The target is an N-acetyltransferase domain-containing protein from Burkholderiales.

Target sequence: MWPFRKKLDLNKIEIHLHFWGGESDPTYTVKLSVDKLEVLECLGFIQGSDFRLSNIVTVPAFRQKGFGTTVIGTLIGAARARQCTTFTLEDVSPRNTGAISIYQRFGAVALPPNASNGHSDYQIRL

Starting nanobody, numbered sequentially along the chain: QVQLVETGGGLVQPGGSLRLSCTASGFPQKGHRYTWYRQAPGKQRELVAVIFGRGGRRNYTDSVRGRFTISRDNTKNMVYLQMNSLKPEDTAVYYCNVGGNESWGQGTQVTVSS

Computed backbone of the complex, before any changes:
């Protein structure tokens, strides 16, 4: 069996947003694929009018290529479509300066840090 | 580096129950979200249940809601999936994950058959 070496087409981006777990305060999953390779996953939930992002994980080789920004933009659009009034990024480490830069570009403001771990939620008013 | 070990699977008759356990170790960061996934032969891995760290909010896919319960013991870094009223369509390898960890454990096989 010969190995196939396929050059990934970085322009073939697919985002699949799936809401599940009921209608009132659903959970959501987002997966971003590049040329059918899943490289980023998010999980979160809606609570009242607050669209919450619990975490983002990006495959290391695909970090710092704009995929996080793309997914955040998509999620903000989804939050507005559901008439949420806030978008909240949970539990952001102050060491994660790359993510903070992305969040601040979208207008997020740090909330007071959690005394137990020094992490802050970041919030965007929609 | 997170290490995940799933246990508690087995062969059970329709209508039976199983309790799965997941031990998560080797992480210094607080990854408080836990997820159970399952993968049947020839199918993509699918989400089954989630327990979030903030407030312990839990959610389930419609196919298992009312039958499965996710829970955790933070003092032992363990998460559980109580599966009741099992059906043949629940047959799968079950995996847990924590905080979007990129590595998977070996999973635990659940087989529901007469």
């Amino acid at each position: 069996m010969w190995p196939f070496r396929k050059k990934l087409d970085l322009n073939k981006i697919e985002i699949h947003l799936h809401f599940w777990g009921g209608e009132s305060d659903p959970t959501y999953t987002v997966k971003l694929s590049v040329d059918k390779l899943e490289v980023l996953e998010c999980l979160g939930f809606i609570q009242g009018s607050d669209f919450r992002l619990s975490n983002i994980v990006t495959v290391p080789a695909f970090r710092q290529k704009g995929f996080g920004t793309t997914v955040i933009g998509t999620l903000i659009g989804a939050a507005r479509a559901r008439q949420c009034t806030t978008f909240t990024l949970e539990d952001v480490s102050p060491r994660n300066t790359g993510a903070i830069s992305i969040y601040q570009r979208f207008g997020a403001v740090a909330l007071p840090p959690n005394a137990s771990n020094g992490h802050s939620d970041y919030q965007i008013r929609l | 580096q997170v290490q995940l070990v799933e246990t508690g699977g087995g062969l059970v008759q329709p209508g039976g129950s199983l309790r799965l356990s997941c031990t998560a170790s080797g992480f210094p960061q607080k990854g408080h979200r836990y997820t159970w996934y399952r993968q049947a032969p020839g199918k993509q891995r699918e989400l089954v249940a989630v327990i979030f760290g903030r407030g312990g909010r839990r959610n389930y896919t419609d196919s298992v809601r009312g039958r499965f319960t996710i829970s955790r013991d933070n003092t032992k870094n363990m998460v559980y999936l109580q599966m009741n009223s099992l059906k043949p369509e629940d047959t799968a390898v079950y995996y847990c994950n924590v905080g979007g960890n990129e590595s998977w454990g070996q999973g635990t096989q659940v087989t529901v058959s007469s």

Every structure and outcome here is computed rather than measured, with each mutation's effect inferred from how a predictive model rates the interface.

## Step 1: R57L

We begin with R57L in CDR2, and it comes out far behind the starting design, our reference, in the prediction. The binder's Arg57 lies against the target's Asp25 and Phe45 and hydrogen-bonds to the Asp25 backbone. With leucine, the model cannot place the nanobody reliably. Arginine's reach and charged tip may both matter here, and leucine offers neither.

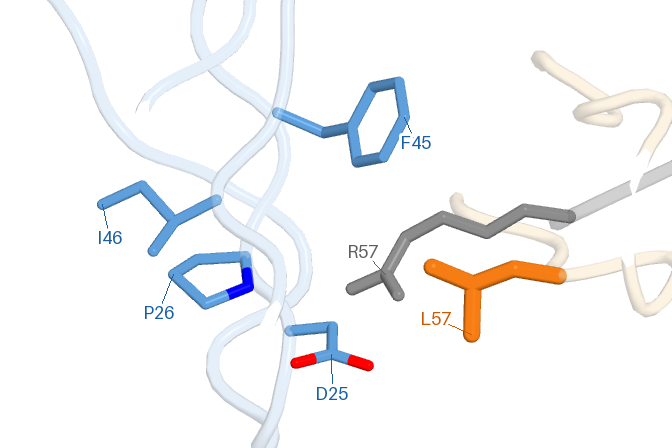
R57L near the target's Asp25 and Phe45, with the old side chain gray, the new one orange and target residues blue. The close-ups each come from a single predicted structure, whose polar contacts are dashed; a bond that most other predictions lack is treated as absent in the text.

## Step 2: T35Y

T35Y, in CDR1, ranks lower than the reference. The binder's threonine only grazes the target's Leu43, and the much larger tyrosine finds no consistent partner on the target. The ring may be awkward to accommodate, though the contacts leave the cause open.

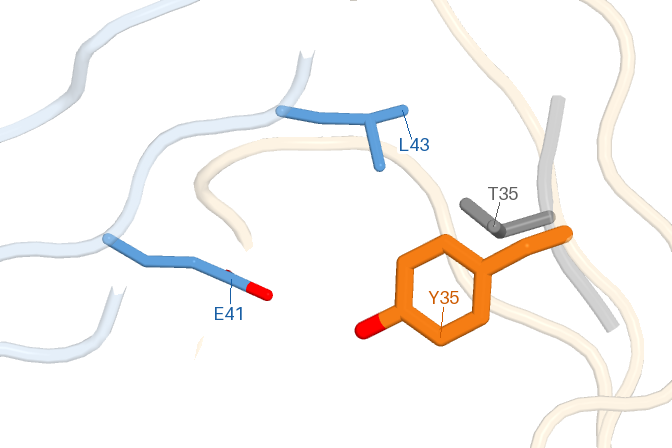
T35Y beside the target's Glu41 and Leu43.

## Step 3: G99N+G100L

With G99N+G100L in CDR3, predicted binding is improved, and the pair becomes the reference. Both glycines make only marginal contact, around the target's Asn55. The new Asn99 stays peripheral, but Leu100 settles against the target's Glu41, Cys42, Leu43 and Asn55. The binder's Arg33 also gains contacts with the target's Ser54 and Asn55. Burying a hydrophobic side chain is a plausible explanation, but this step cannot separate the two mutations.

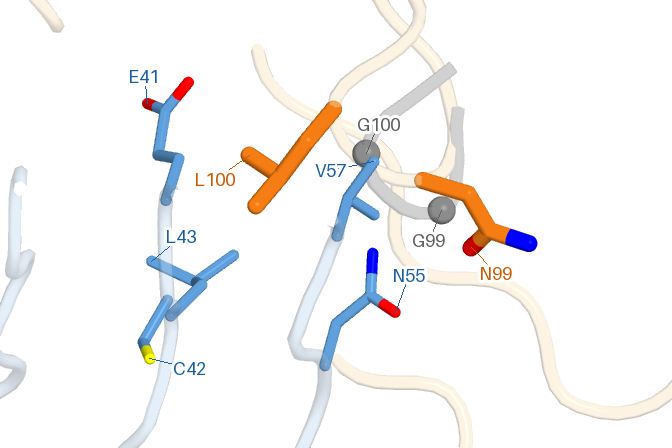
G99N+G100L with the target's Glu41, Cys42, Leu43, Asn55 and Val57.

## Step 4: V50L

The predicted effect of V50L, in CDR2, is strongly negative. Valine and leucine both touch the target's Trp20, but with leucine the binder's Asn59 loses its hydrogen bond to the target's Gly21 backbone and its packing against Thr27. This suggests a snug site, where even a slightly longer side chain disturbs its neighbors.

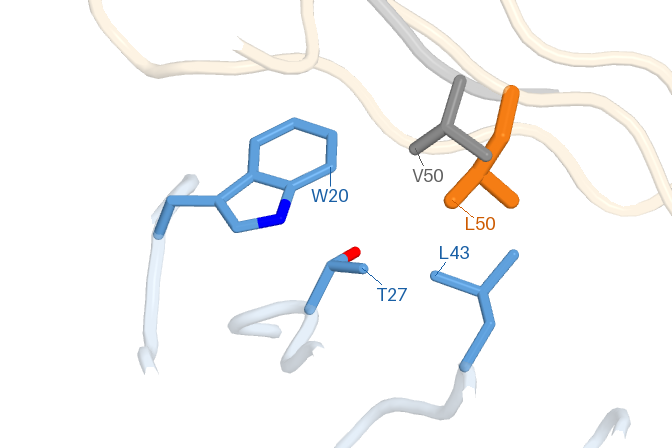
V50L among the target's Trp20, Thr27 and Leu43.

## Step 5: N99P

Back in CDR3, N99P comes out ahead in the prediction and is carried forward. Where asparagine merely brushes the target's Asn55 and Val57, proline rests against Glu41 and Val57. The binder's Leu100 now reaches the target's Glu38 and Val39, while its Arg33 trades contacts with Ser54 and Asn55 for a salt bridge to Glu41. Proline restricts the backbone, and may hold the loop in a shape that suits this strand.

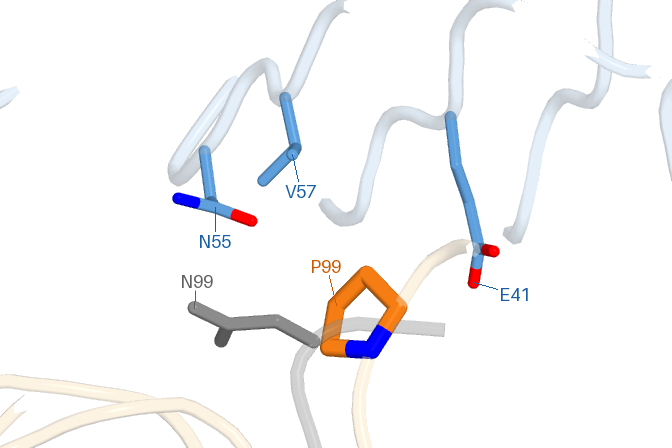
N99P near the target's Glu41, Asn55 and Val57, with the old binder laid onto the new pose.

## Step 6: V50N+L100N

V50N+L100N, spanning CDR2 and CDR3, ranks far lower. In the reference, Val50 touches the target's Trp20, while Leu100 lies along Glu38 to Glu41, contacts Val57 and Thr58, and makes a backbone hydrogen bond to Glu41. The double mutant has no dependable docked position. Polar amides are probably poor substitutes for these hydrophobic groups, though we cannot divide the cost between them.

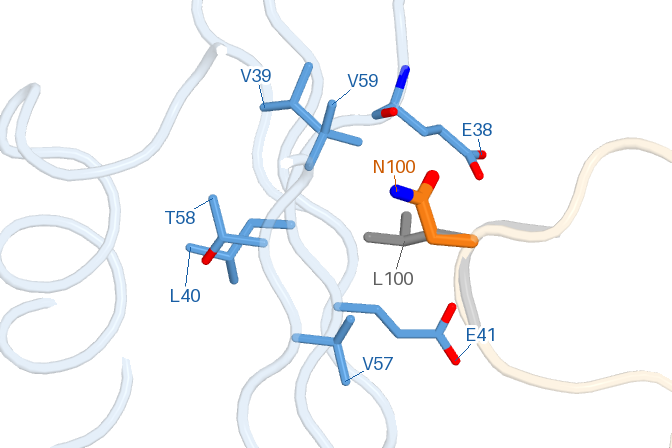
L100N near the target's Glu38 to Glu41, Val57 and Thr58, with the variant laid onto the earlier design's pose.

## Step 7: R33Y

R33Y, in CDR1, improves predicted binding and gives us a new reference. Arginine forms a salt bridge with the target's Glu41 and touches Leu43. Tyrosine hydrogen-bonds to Glu41 instead, and fits against Glu41, Leu43 and Asn55. Elsewhere, the binder's Arg54 gains a salt bridge to the target's Asp91. A broad ring appears to serve this patch better than a flexible, charged chain.

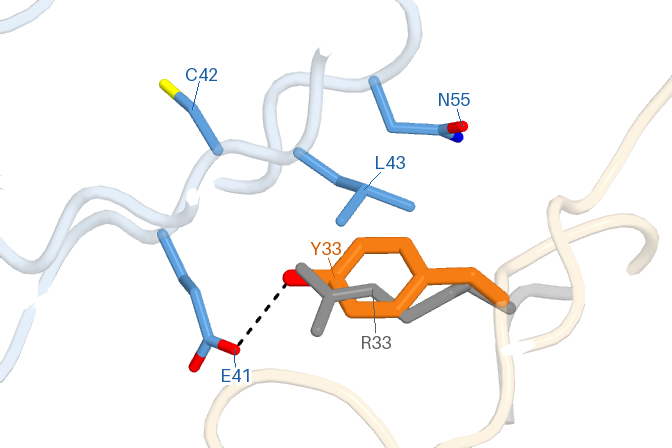
R33Y facing the target's Glu41, Cys42, Leu43 and Asn55.

## Step 8: R54T

R54T, in CDR2, leaves predicted binding essentially unchanged, so we keep the reference. Threonine gives up the salt bridge to the target's Asp91 and scarcely reaches that residue. The ion pair therefore seems to add little, as often happens when water competes for the charges.

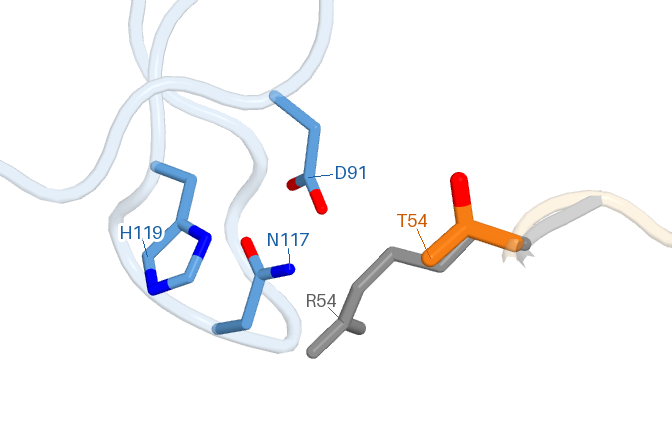
R54T near the target's Asp91, Asn117 and His119.

## Step 9: R57Q+N59S

Two CDR2 mutations, R57Q+N59S, come out far behind in the prediction. Glutamine preserves arginine's contact with the target's Phe45. Serine retains asparagine's hydrogen bond to the target's Thr27 and adds a contact with Trp20, but loses Gly21, including the backbone hydrogen bond. The missing charge, the missing bond or both could be responsible.

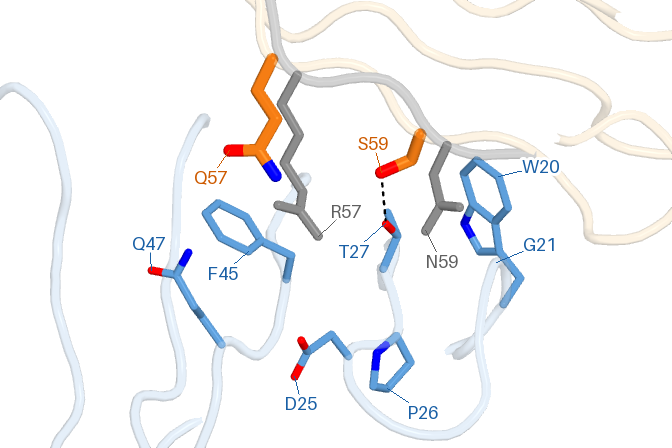
R57Q+N59S with the target's Trp20, Gly21, Thr27 and Phe45.

## Step 10: Y33M

With Y33M in CDR1, predicted binding is reduced. Methionine still meets the target's Leu43 and Asn55, but neither touches Glu41 nor hydrogen-bonds to it. The binder's Val50 also loses the target's Leu43, and its Asn59 no longer lies against Thr27. Hydrophobicity alone seems insufficient: a flexible chain may cover this surface less well than a flat ring.

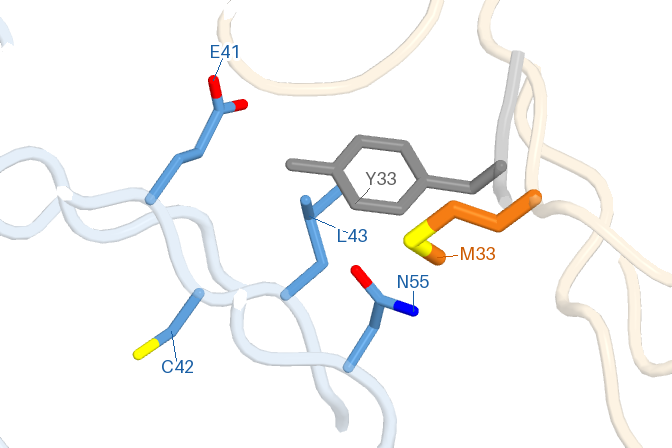
Y33M beside the target's Glu41, Leu43 and Asn55.

## Step 11: R54S+R57Y

R54S+R57Y, both in CDR2, ranks lower than the reference. Serine lets go of the target's Asp91. Tyrosine keeps the Phe45 contact and adds a hydrogen bond to the target's Thr27, but the binder's Phe52 shifts from Gly44 and Phe45 toward Asn55. Since position 54 tolerates threonine, suspicion falls on the mutation at 57, although the pair does not prove it.

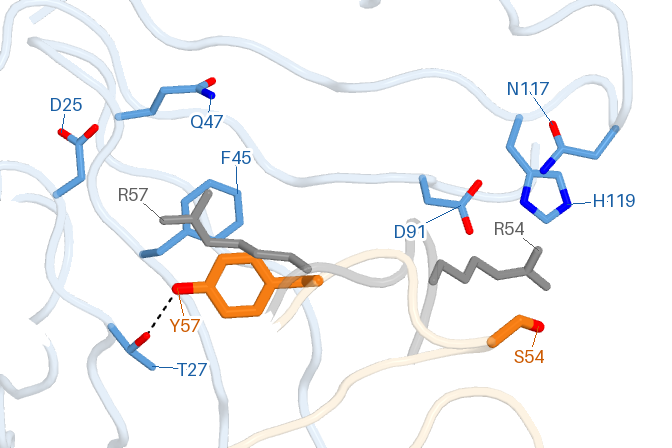
R54S+R57Y with the target's Thr27, Phe45 and Asp91.

## Step 12: R57N+L100S

For R57N+L100S, in CDR2 and CDR3, the predicted effect is large and negative. Asparagine only skims the target's Phe45 and Gln47, and serine exchanges leucine's broad footprint for a faint contact with Asn55. The nanobody shifts, and its Tyr33 parts from the target's Glu41. Shortening two side chains may remove supports at both sites, with each one's share unknown.

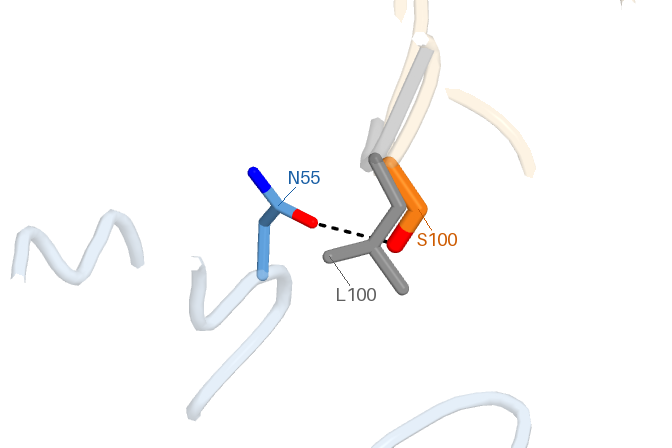
L100S near the target's Asn55, with the old binder laid onto the new pose.

## Step 13: F52Y+R54H

F52Y+R54H, in CDR2, comes out about level in the prediction, and the reference stands. Tyrosine keeps phenylalanine's contacts with the target's Thr27, Leu43, Gly44, Phe45 and Ser54, adding a hydrogen bond to Thr27. Histidine touches the target's Asp91 without a salt bridge. The binder's Gly53 also gains a backbone hydrogen bond to the target's Asn55. New bonds bring no net gain here, perhaps because they replace bonds to water.

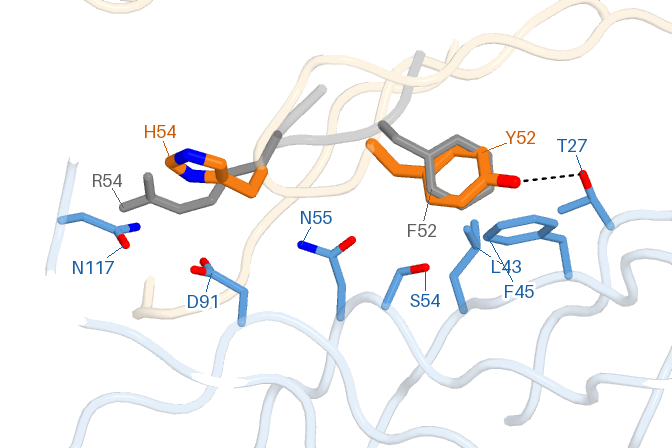
F52Y+R54H with the target's Thr27, Leu43, Phe45, Ser54 and Asp91.

## Step 14: R54K

R54K, in CDR2, makes no appreciable difference to the ranking and is not adopted. Lysine reproduces arginine's contact and salt bridge with the target's Asp91. Keeping the charge fares much like removing it with threonine, which points to a permissive position.

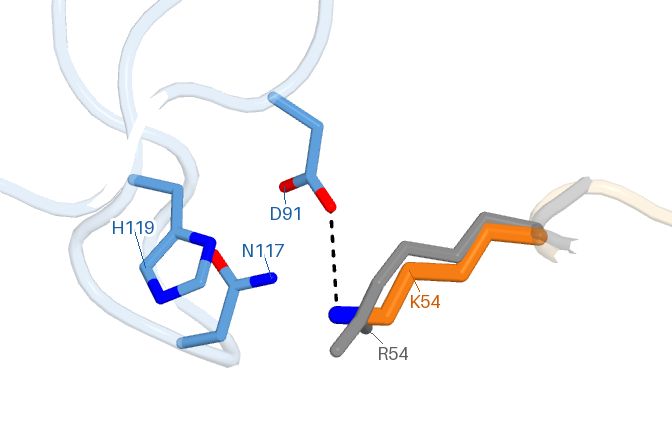
R54K near the target's Asp91, Asn117 and His119.

## Step 15: P99R+L100G

Predicted binding is sharply reduced by P99R+L100G in CDR3. Arginine touches the target's Asn55 and Val57, where proline touches Glu41 and Val57, and glycine has no lasting contact at all. The binder's Tyr33 also stops lying against Glu41. The loop loses both a rigid residue and a hydrophobic one, and either could contribute.

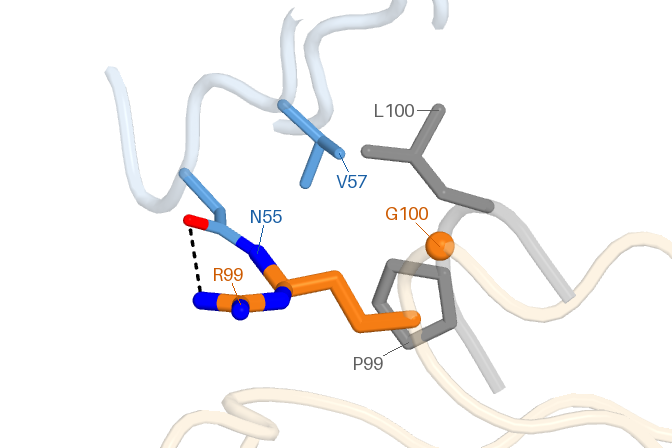
P99R+L100G near the target's Asn55 and Val57, with the old binder laid onto the new pose.

## Step 16: L100G

On its own, L100G also ranks far lower. Glycine makes only glancing contact with the target's Glu41 and Val57, and the backbone hydrogen bond to Glu41 disappears. The binder's Tyr33 loses its packing against Glu41, and its Val50 loses Leu43. This isolates Leu100 as a major contributor, probably both covering target surface and steadying the surrounding contacts.

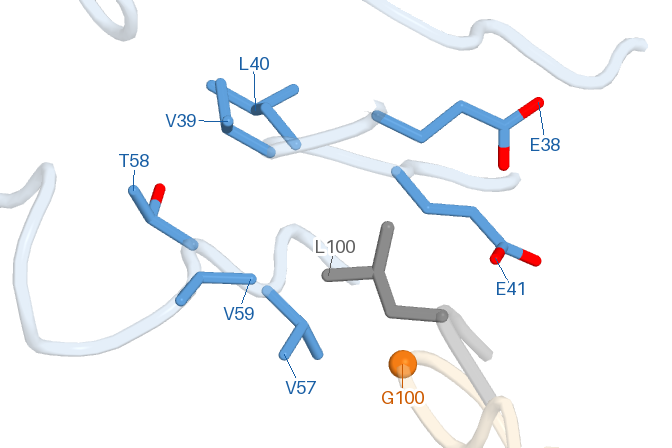
L100G against the target's Glu38 to Glu41, Val57 and Thr58.

## Step 17: Y33F

With Y33F in CDR1, predicted binding holds about steady, and tyrosine stays in the reference. Phenylalanine cannot hydrogen-bond to the target's Glu41, yet it still lies against Glu41, Leu43 and Asn55. Set beside arginine and methionine, this suggests that the aromatic ring does the work and the hydroxyl is dispensable.

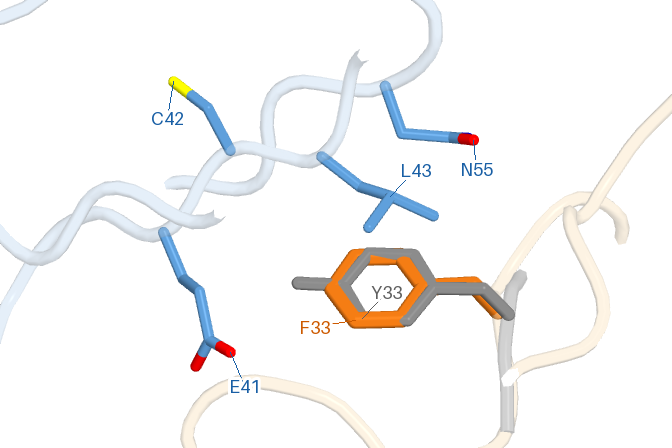
Y33F facing the target's Glu41, Leu43 and Asn55.

## Step 18: R57T

R57T, in CDR2, falls far behind in the prediction. Arginine rests against the target's Phe45, which threonine hardly reaches, and the binder's Phe52 loses its contact with the target's Gly44. Length probably matters, but glutamine and tyrosine also reach Phe45 in lower-ranking pairs. Arginine's positive charge may therefore count too, although the contacts do not establish that.

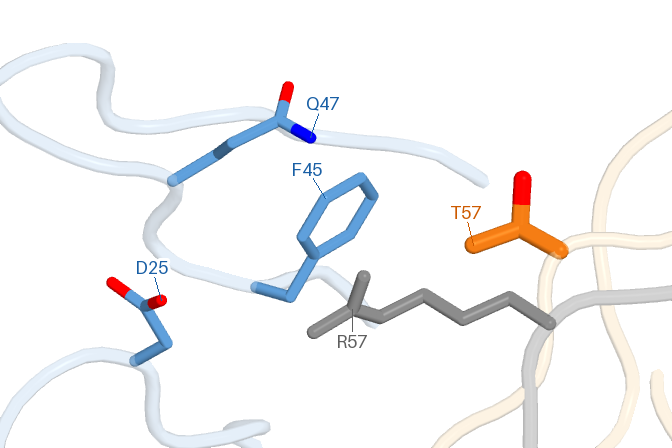
R57T near the target's Asp25, Phe45 and Gln47.

## Step 19: Y33H+R57S

Y33H+R57S, across CDR1 and CDR2, has a strongly negative predicted effect. Histidine touches the target's Leu43 and hydrogen-bonds to Asn55, but gives up Glu41. Serine loses Phe45 and finds no stable replacement. Other substitutions at binder position 57 are very costly by themselves, so we cannot tell how much the smaller, more polar ring at 33 adds.

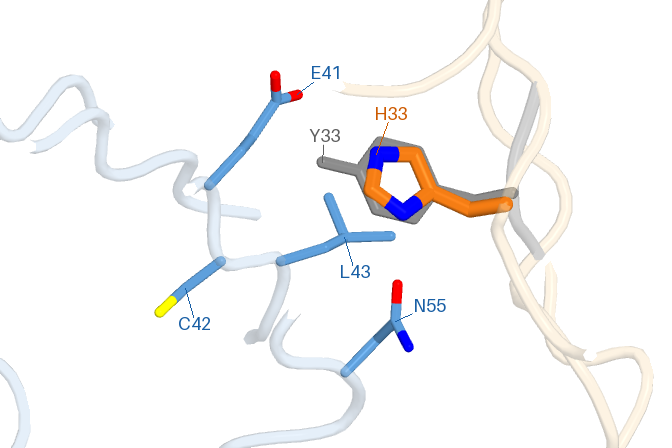
Y33H beside the target's Glu41, Leu43 and Asn55.

## What the predictions favor

The best design overall is the reference from step 7, carrying R33Y+G99P+G100L. It ranks far higher than the starting nanobody, and its interface is predicted with confidence.

Final sequence: QVQLVETGGGLVQPGGSLRLSCTASGFPQKGHYYTWYRQAPGKQRELVAVIFGRGGRRNYTDSVRGRFTISRDNTKNMVYLQMNSLKPEDTAVYYCNVPLNESWGQGTQVTVSS

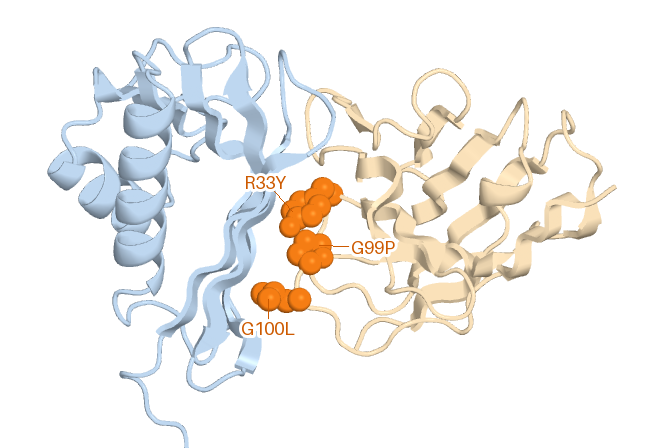
The whole final complex, with the target pale blue, the binder pale orange and the side chains that differ from the start as orange spheres.

So what does this target want? Around its Glu41, the predictions favor shape and nonpolar contact. They prefer leucine at binder position 100, lying along the target's Glu38 to Glu41 and against Val57 and Thr58, with a rigid proline at 99. At binder position 33, tyrosine or phenylalanine covers the target's Glu41, Leu43 and Asn55.

In CDR2, they favor a compact valine at 50 against the target's Trp20, and arginine at 57 against Phe45. Every design replacing that arginine ranks lower. The binder's Phe52, spanning the target's Thr27 and Leu43 to Phe45, and its Asn59, bonded to Gly21 and Thr27, are reasonable to retain, though neither is tested alone. Binder position 54 accepts charged or neutral residues.

The predictions argue against stripping the side chain from binder position 100, giving up the ring at 33, or adding bulk as in V50L and T35Y. Nor does an extra salt bridge or hydrogen bond guarantee a gain: the designs that rank highest keep close-fitting side chains against the target's strands.